The binder covered a patch on an HPt domain-containing protein from unclassified Candidatus Dadabacteria. One side of the patch was helical, with exposed hydrophobic residues set among acidic ones. The other ran from the end of a later helix into a strand near the C-terminus.

Target sequence: MPEKRYTKEVVYVDPDFMDLIPFFLESRHNDILNIRECIKRVDLKEAQRLGHGMKGAGGGYGFQEISRIGKGIEEAAKAGNTALIEEALGMLDEYLSVVEVVPGKSEMLD

The binder was a 124-residue nanobody (VHH), starting from this sequence: QVQLVESGGGLVQAGGSLRLSCAASRRTDGVYYMAWFRQAPGKEREFVAKIYWGGSLTTYGDSVKGRFTISRDKGKNTVYLQMDSLKPEDTAVYYCAARRTVGLSTSPERYDYWGQGTQVTVSS

Computed backbone of the complex, before any changes:
Amino acid sequence: MPEKRYTKEVVYVDPDFMDLIPFFLESRHNDILNIRECIKRVDLKEAQRLGHGMKGAGGGYGFQEISRIGKGIEEAAKAGNTALIEEALGMLDEYLSVVEVVPGKSEMLD
Amino acid sequence: QVQLVESGGGLVQAGGSLRLSCAASRRTDGVYYMAWFRQAPGKEREFVAKIYWGGSLTTYGDSVKGRFTISRDKGKNTVYLQMDSLKPEDTAVYYCAARRTVGLSTSPERYDYWGQGTQVTVSS
Repeated sequence: MPEKRYTKEVVYVDPDFMDLIPFFLESRHNDILNIRECIKRVDLKEAQRLGHGMKGAGGGYGFQEISRIGKGIEEAAKAGNTALIEEALGMLDEYLSVVEVVPGKSEMLD
Repeated sequence: QVQLVESGGGLVQAGGSLRLSCAASRRTDGVYYMAWFRQAPGKEREFVAKIYWGGSLTTYGDSVKGRFTISRDKGKNTVYLQMDSLKPEDTAVYYCAARRTVGLSTSPERYDYWGQGTQVTVSS
């Protein structure tokens, strides 16, 4: 199997949002734990709901990769495919371990 | 450039306590985390604790959870590490570090500024 799927990921966010980002990332890490518990108790409807929420939260904060992973979890849970859910959780864990968030620039061009 | 100076290290018996301080002597603009790391002889630098500089969110390494407490005095640009129930395994040089990016990584490579370290020795 290939090595890490993510080696360097930088996300620029509005400076006004920077204080929210530590909590946002911690919440995504907790999502991994919660979805693993859903798999253990075979509650795939809850896994689907959590994936859907992650898709929306990722999109709202400008984290396209988190949104994409959330969509993948939602679809895999709907299909009953726990192997794909586990793969997506691995991707999320790797992404969160390398992502660096910096303030983006204010408006620059007129 | 942020300059970091640690103090408060020393020799203590197992079960004892120490409080480390780290003073940031200049410009903390753009610093998002302050953290403590430690390095025992022959080992890699280990994450101990971090605190988000804009608030109270803290994270601890597994080996120190429940025994160590990180805190800050933003008015003095100072971060503290209260170390209780010390064990011989806590013996190390303790480093203060500051970081200008936000992320979950606890890797030392993500930290931009480092103090020179303070020795903590816990005797059995």

Residues are numbered sequentially along each chain, not by an antibody scheme. All structures and binding changes came from computational prediction, and none was measured at the bench.

At the start, the nanobody's CDR2 lay over target D19, P22 and F23, and CDR1 reached target M18 and P103. CDR3 spanned both the helical face and the strand. Each mutant was built on, and compared with, the best design so far, called the template.

## Mutant 1: R99→K

With R99→K in CDR3, the nanobody was predicted to bind more tightly. The arginine had formed a salt bridge with target E100, and the lysine kept it. The smaller charged tip may have fitted better beside that glutamate, but the contacts did not explain the gain. K99 entered the template.

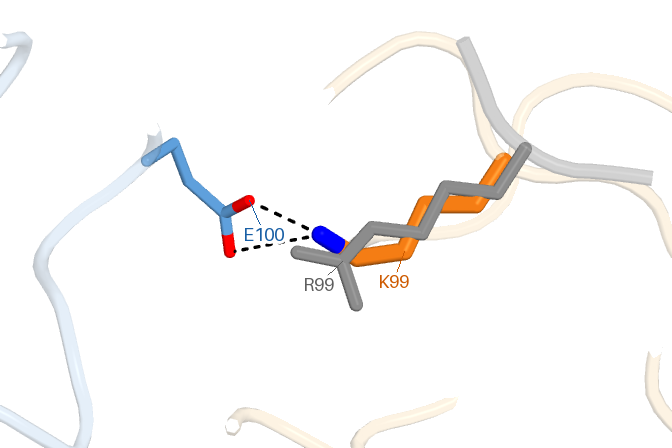
R99→K beside target E100, with the old side chain in gray, the new one in orange and target residues in blue. Throughout, dashed lines are the polar contacts of just the one model drawn; only those that persist from model to model count as bonds in the text.

## Mutant 2: Y33→S/Y52→W

The pair Y33→S/Y52→W was predicted to bind more weakly. In CDR1, Y33 had only grazed target P22, and serine made no lasting contact. In CDR2, Y52 had hydrogen-bonded to target D19 and rested against D19 and P22, whereas tryptophan kept only P22. Binder T101 also lost touch with target V102. Losing the tyrosine hydroxyl beside an aspartate was a plausible cost, although the mutations were not separated here. Neither was kept.

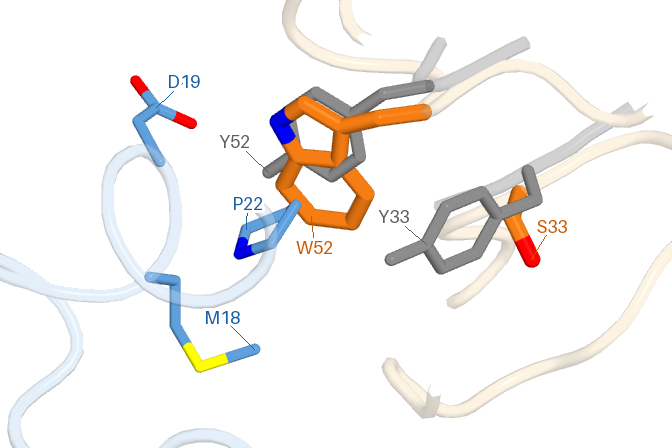
Y33→S/Y52→W with target M18, D19 and P22.

## Mutant 3: G54→N/S105→Q

Tighter binding was predicted for G54→N/S105→Q. In CDR3, S105 had only brushed target S97 and E100. The longer glutamine lay against S97 and hydrogen-bonded to the backbone of target S97 and V99, where the helix ends and carbonyls tend to be available.

In CDR2, G54 had made no stable contact, and asparagine only just reached target D19. Its neighbours gained more: Y52 bonded to the backbone of target M18, W53 bonded to D19, and S56 met F23. Binder R110 stopped packing against target E100 but kept its salt bridge. Either mutation could have driven the improvement, and both were carried forward.

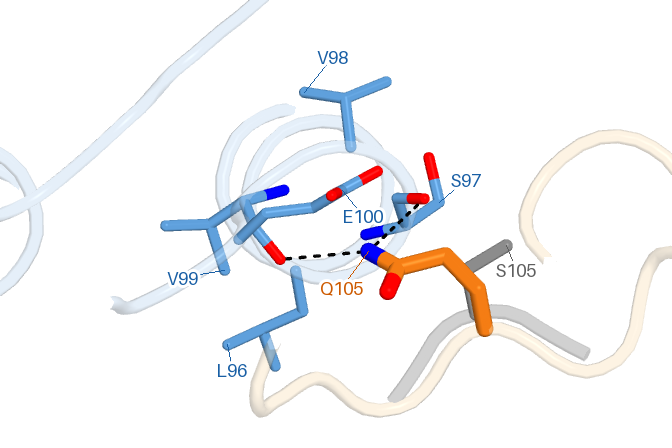
S105→Q with target L96, S97, V98, V99 and E100.

## Mutant 4: V102→G/L104→S

V102→G/L104→S, both in CDR3, was predicted to bind far more weakly. Binder V102 had nestled against target M18, I21 and P22 while its backbone hydrogen-bonded to that of target V101. L104 had covered target L25, E26, H29 and L96. The mutant could not be placed reliably on the target, so its contacts were unknown. Stripping both hydrophobic side chains probably removed much of the loop's buried surface. The template was unchanged.

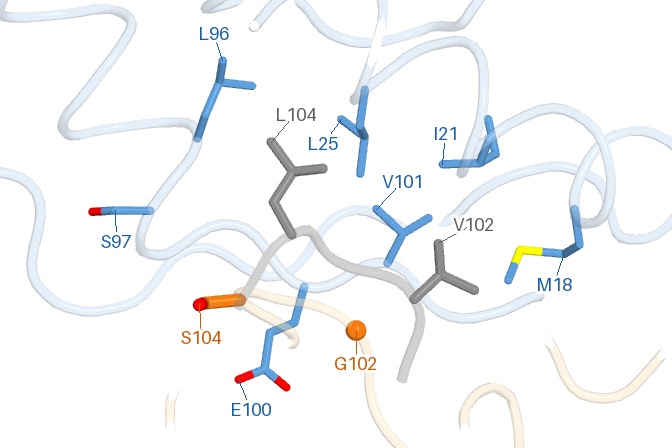
V102→G/L104→S laid onto the template's pose, with target M18, I21, L25, L96, S97, E100 and V101.

## Mutant 5: Y52→M/L104→S

For Y52→M/L104→S, the prediction was much weaker binding, and no dependable binding geometry emerged. Methionine lacked the hydroxyl that had let Y52 bond to target D19 and the M18 backbone. Serine was probably too short to replace leucine over target L25 and L96. Either loss might have been enough, and the pair was dropped.

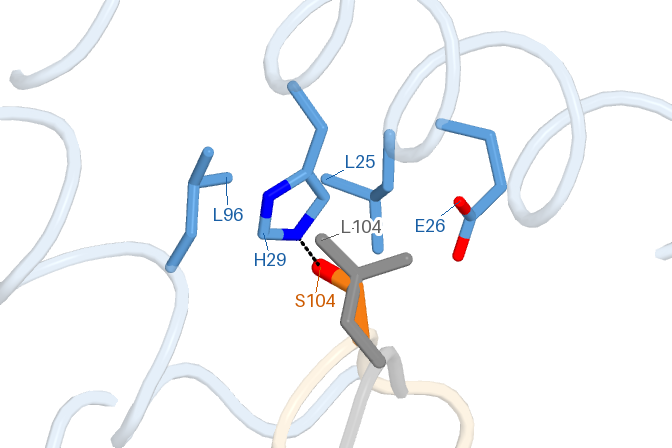
L104→S with target L25, E26, H29 and L96.

## Mutant 6: V102→S/G103→E

The adjacent mutations V102→S/G103→E were predicted to make the nanobody bind far more weakly. The modelled arrangement was too uncertain to read contacts from. Serine put a polar group where binder V102 had met hydrophobic side chains. G103 had skimmed target L25 and V99, so a glutamate there may have brought bulk and charge into a narrow, nonpolar space. Both were discarded.

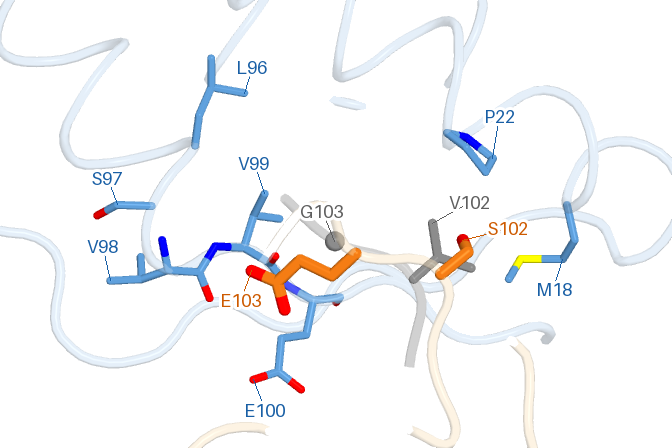
V102→S/G103→E laid onto the template's pose, with target M18, P22, L96, S97, V98, V99 and E100.

## Mutant 7: V102→F

On its own, V102→F was predicted to bind far more weakly. It too lacked a trustworthy placement, even though phenylalanine is hydrophobic. The space beside target M18, I21 and P22 may have been too small for a ring without disturbing the backbone pairing with target V101. Together with the glycine and serine mutants, this suggested a need for a compact nonpolar side chain. Valine stayed.

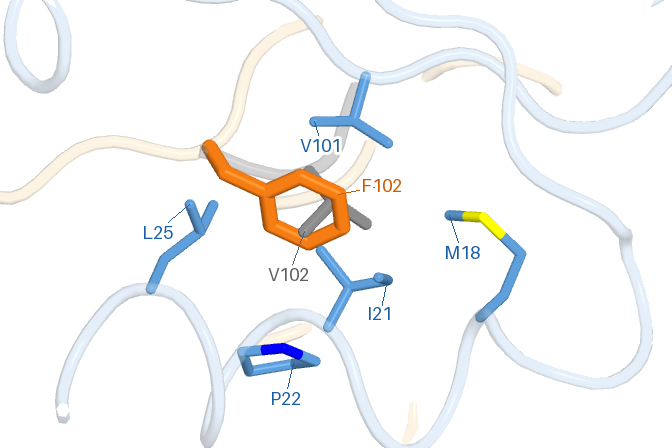
V102→F with target M18, I21, P22, L25 and V101.

## Mutant 8: L104→T

Predicted binding was weaker with L104→T. Threonine still touched target L25, E26 and H29 and added a hydrogen bond to H29, but it no longer reached L96.

Elsewhere, binder K50 gained a salt bridge with target E26, binder V102 pressed against target V101, and Q105 bonded to the L96 backbone. However, K99 and T101 lost their polar links to target E100, and T101 left target V102. The shorter side chain appeared to shift the loop at the expense of its hold on the strand. It was not kept.

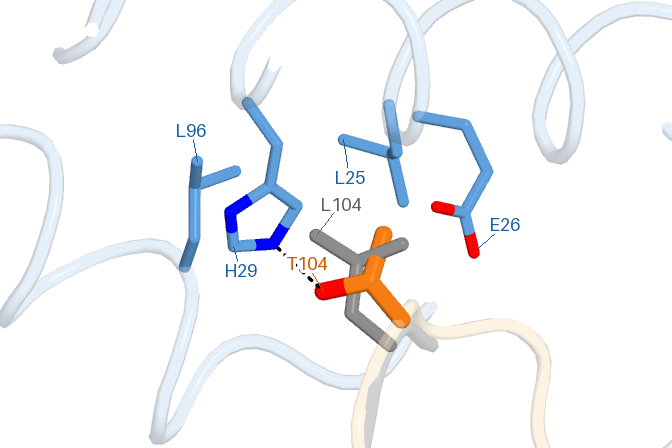
L104→T with target L25, E26, H29 and L96.

## Mutant 9: L104→Y

The L104→Y mutant was predicted to bind much more weakly. Tyrosine hydrogen-bonded to target H29 and lay against E26 and H29, but gave up both L25 and L96. Binder Q105 exchanged its bond to the target S97 backbone for one to E100. The rigid ring apparently could not settle onto the leucines, and a bond to H29 again failed to compensate. The template retained L104.

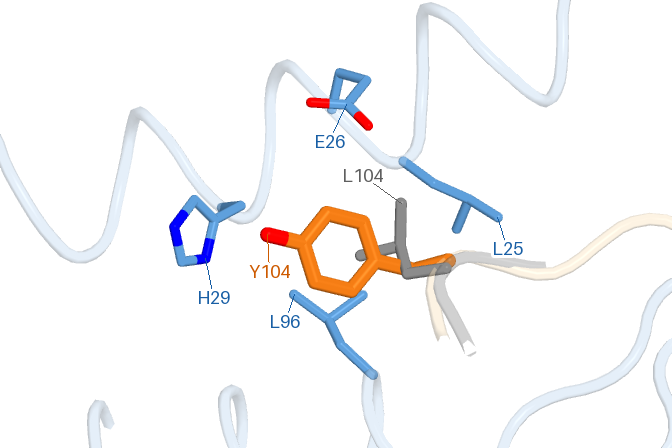
L104→Y with target L25, E26, H29 and L96.

## Mutant 10: Y52→W

Tested alone on the current template, Y52→W was predicted to bind far more weakly. Tryptophan kept the packing on target D19 and P22 and a hydrogen bond to D19, but lost the bond to the M18 backbone. In CDR3, binder V102 moved off target P22 and onto V101, while T101 lost target V102. The larger ring may have nudged the neighbouring loop, though these modest changes did not fully explain so large a drop. Tyrosine stayed.

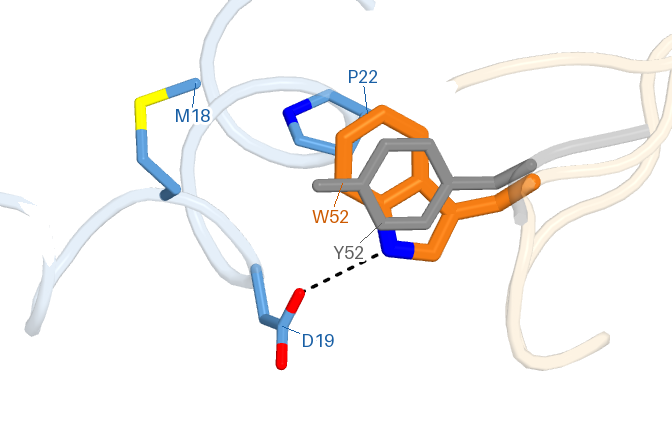
Y52→W with target M18, D19 and P22.

## Mutant 11: T59→E/Q105→F

Much weaker binding was predicted for T59→E/Q105→F. In CDR2, T59 had sat at the edge of target E26, and glutamate placed a like charge close to it. Phenylalanine at 105 lay against target S97 and V98 but could not make glutamine's hydrogen bonds to the backbone. Binder S56 also lost target F23. Charge repulsion and lost hydrogen bonds were both plausible causes, and neither mutation was retained.

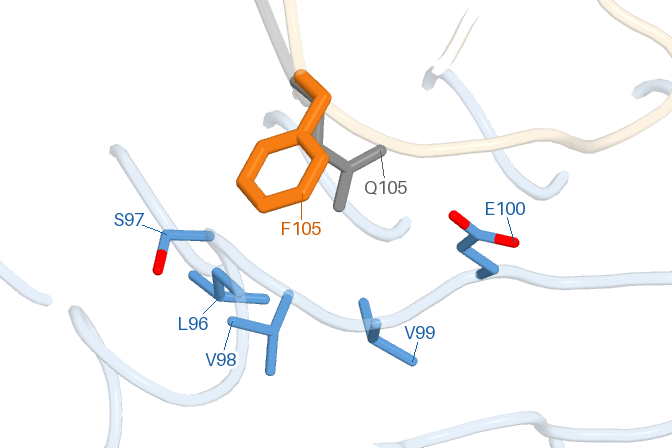
Q105→F with target L96, S97, V98, V99 and E100.

## Mutant 12: L57→R

With L57→R in CDR2, the nanobody was predicted to bind about as tightly as before. Arginine preserved leucine's packing on target P22 and F23 and extended to E26, forming a salt bridge. Meanwhile, binder W53 lost its hydrogen bond to target D19, and S56 lost F23. The gains and losses seemed to cancel, and L57 remained in the template.

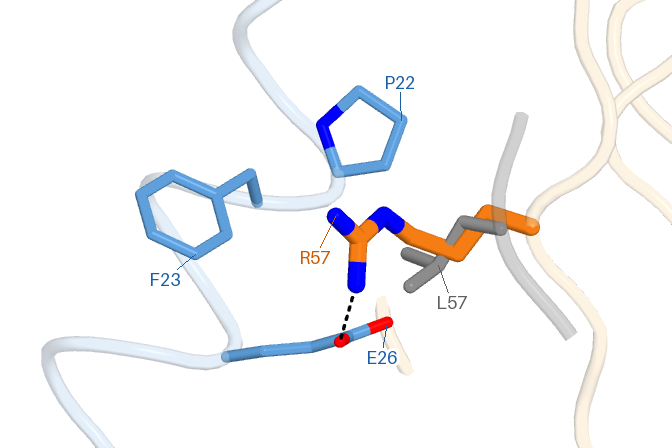
L57→R with target P22, F23 and E26.

## Mutant 13: Y32→N/T101→S

The combination Y32→N/T101→S was predicted to bind far more weakly. In CDR1, Y32 had spanned target M18 and P103, whereas asparagine held no persistent contact. In CDR3, serine still touched target E100 but lost threonine's hydrogen bond to it and the contact with target V102. Binder K99 lost its salt bridge, and R110 its bond to the target V98 backbone. The smaller side chains together seemed to loosen the grip along the strand, and both were set aside.

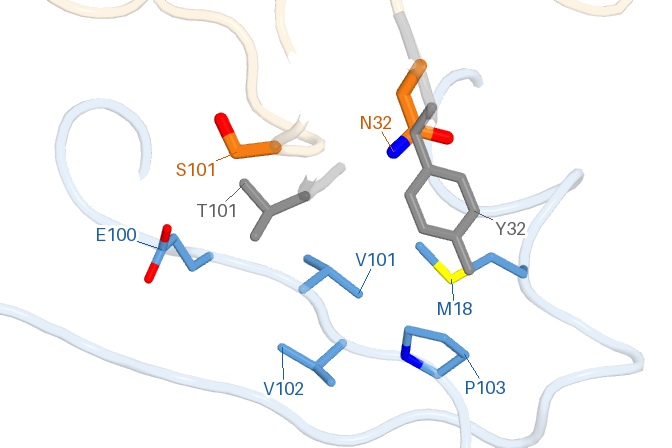
Y32→N/T101→S with target M18, E100, V101, V102 and P103.

## Mutant 14: Y32→L/R110→N

Y32→L/R110→N gave a design predicted to bind more weakly. Leucine made only glancing contact with target M18, V101 and P103, suggesting that it lacked the reach of the tyrosine ring. In CDR3, R110 had formed a salt bridge with target E100 and a hydrogen bond to the V98 backbone, while asparagine scarcely reached E100. The K99 salt bridge disappeared as well. The loss could not be assigned to one mutation, and the template stood.

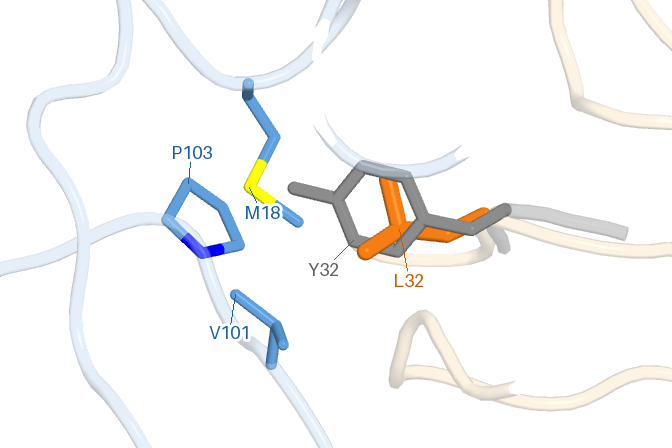
Y32→L with target M18, V101 and P103.

## Mutant 15: L104→R/R110→Y

The nanobody carrying L104→R/R110→Y was predicted to bind more tightly. R104 lost target L96 but kept the packing on L25, E26 and H29 and added a salt bridge with E26. Its long, flexible chain could apparently cover L25 while delivering a charge, a combination that threonine and tyrosine could not offer.

Y110 gave up arginine's salt bridge and backbone bond and rested against target E100 instead. Binder Q105 picked up a bond to the target V98 backbone, which R110 had previously engaged. Neither mutation was tested alone, so the gain belonged to the pair, and both entered the template.

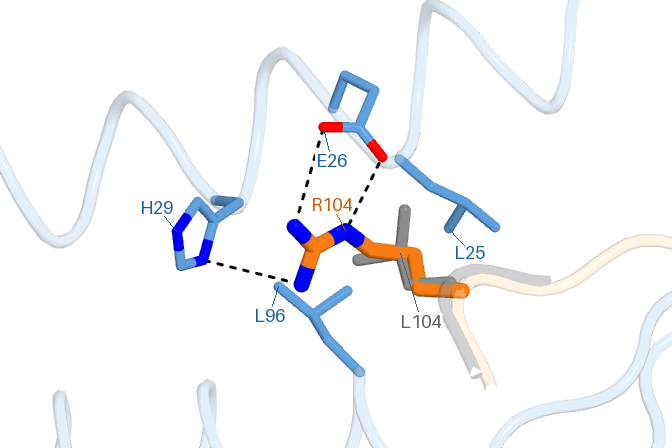
L104→R with target L25, E26, H29 and L96.

## Mutant 16: L57→M/R104→N

L57→M/R104→N was predicted to bind more weakly. Methionine kept target P22 and reached E26 but lost F23. Asparagine at 104 made only a hydrogen bond to target H29, giving up arginine's packing and salt bridge. This fitted the earlier poor showing of short polar residues there, although M57 may have contributed. Neither was kept.

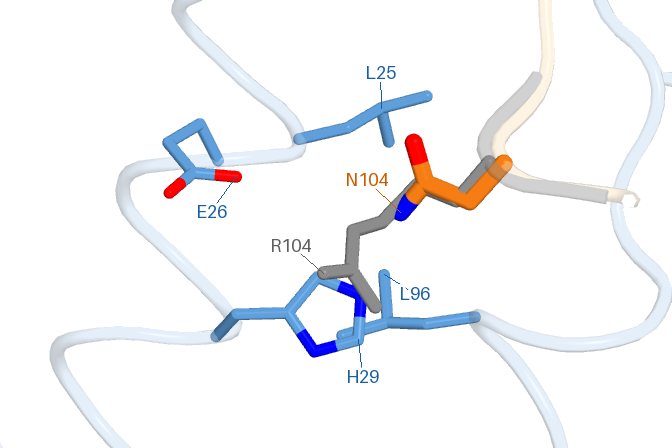
R104→N with target L25, E26, H29 and L96.

## The resulting design

The best design was mutant 15, which carried G54→N/R99→K/L104→R/S105→Q/R110→Y relative to the start. It was predicted to bind far more tightly than the starting nanobody, and its interface was modelled with confidence.

Final sequence: QVQLVESGGGLVQAGGSLRLSCAASRRTDGVYYMAWFRQAPGKEREFVAKIYWNGSLTTYGDSVKGRFTISRDKGKNTVYLQMDSLKPEDTAVYYCAAKRTVGRQTSPEYYDYWGQGTQVTVSS

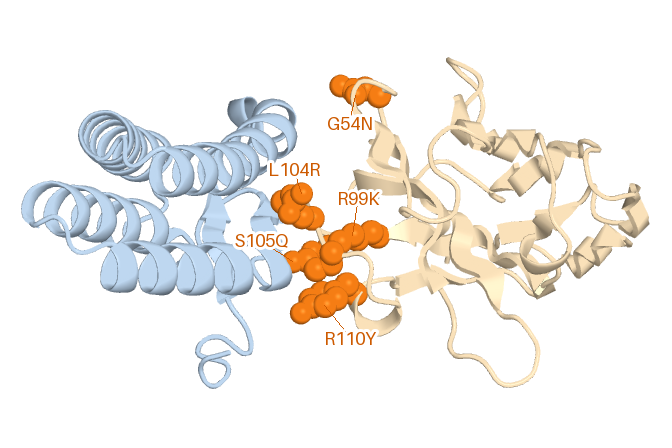
The final complex, with the target in pale blue, the binder in pale orange and the side chains that differ from the start as orange spheres.

## What the predictions favor against this target

On the helical face, the predictions favored a compact valine at binder 102, set against target M18, I21 and P22, with its backbone paired to target V101. Binder 104 suited a nonrigid side chain long enough to cover target L25, either leucine or an arginine that also paired with E26. Tyrosine was preferred at binder 52, bonding to target D19 and the M18 backbone. Binder 57 accepted leucine or arginine over target P22 and F23.

Along the strand and the preceding helix end, the favored design placed binder K99 and T101 at target E100, Q105 at the backbone of target S97 to V99, and Y32 across target M18 and P103. A positive charge at binder 110 was dispensable, at least with tyrosine there and arginine at 104.

The predictions argued against phenylalanine at binder 102, threonine or tyrosine at 104, and tryptophan at 52. With less certainty, because they came from paired mutations, they also discouraged shrinking 32, 101 or 102, putting serine or asparagine at 104, removing the hydrogen-bonding group at 105, and adding an acid at 103 or next to target E26. Repeatedly, a new hydrogen bond to target H29 did not make up for lost hydrophobic packing.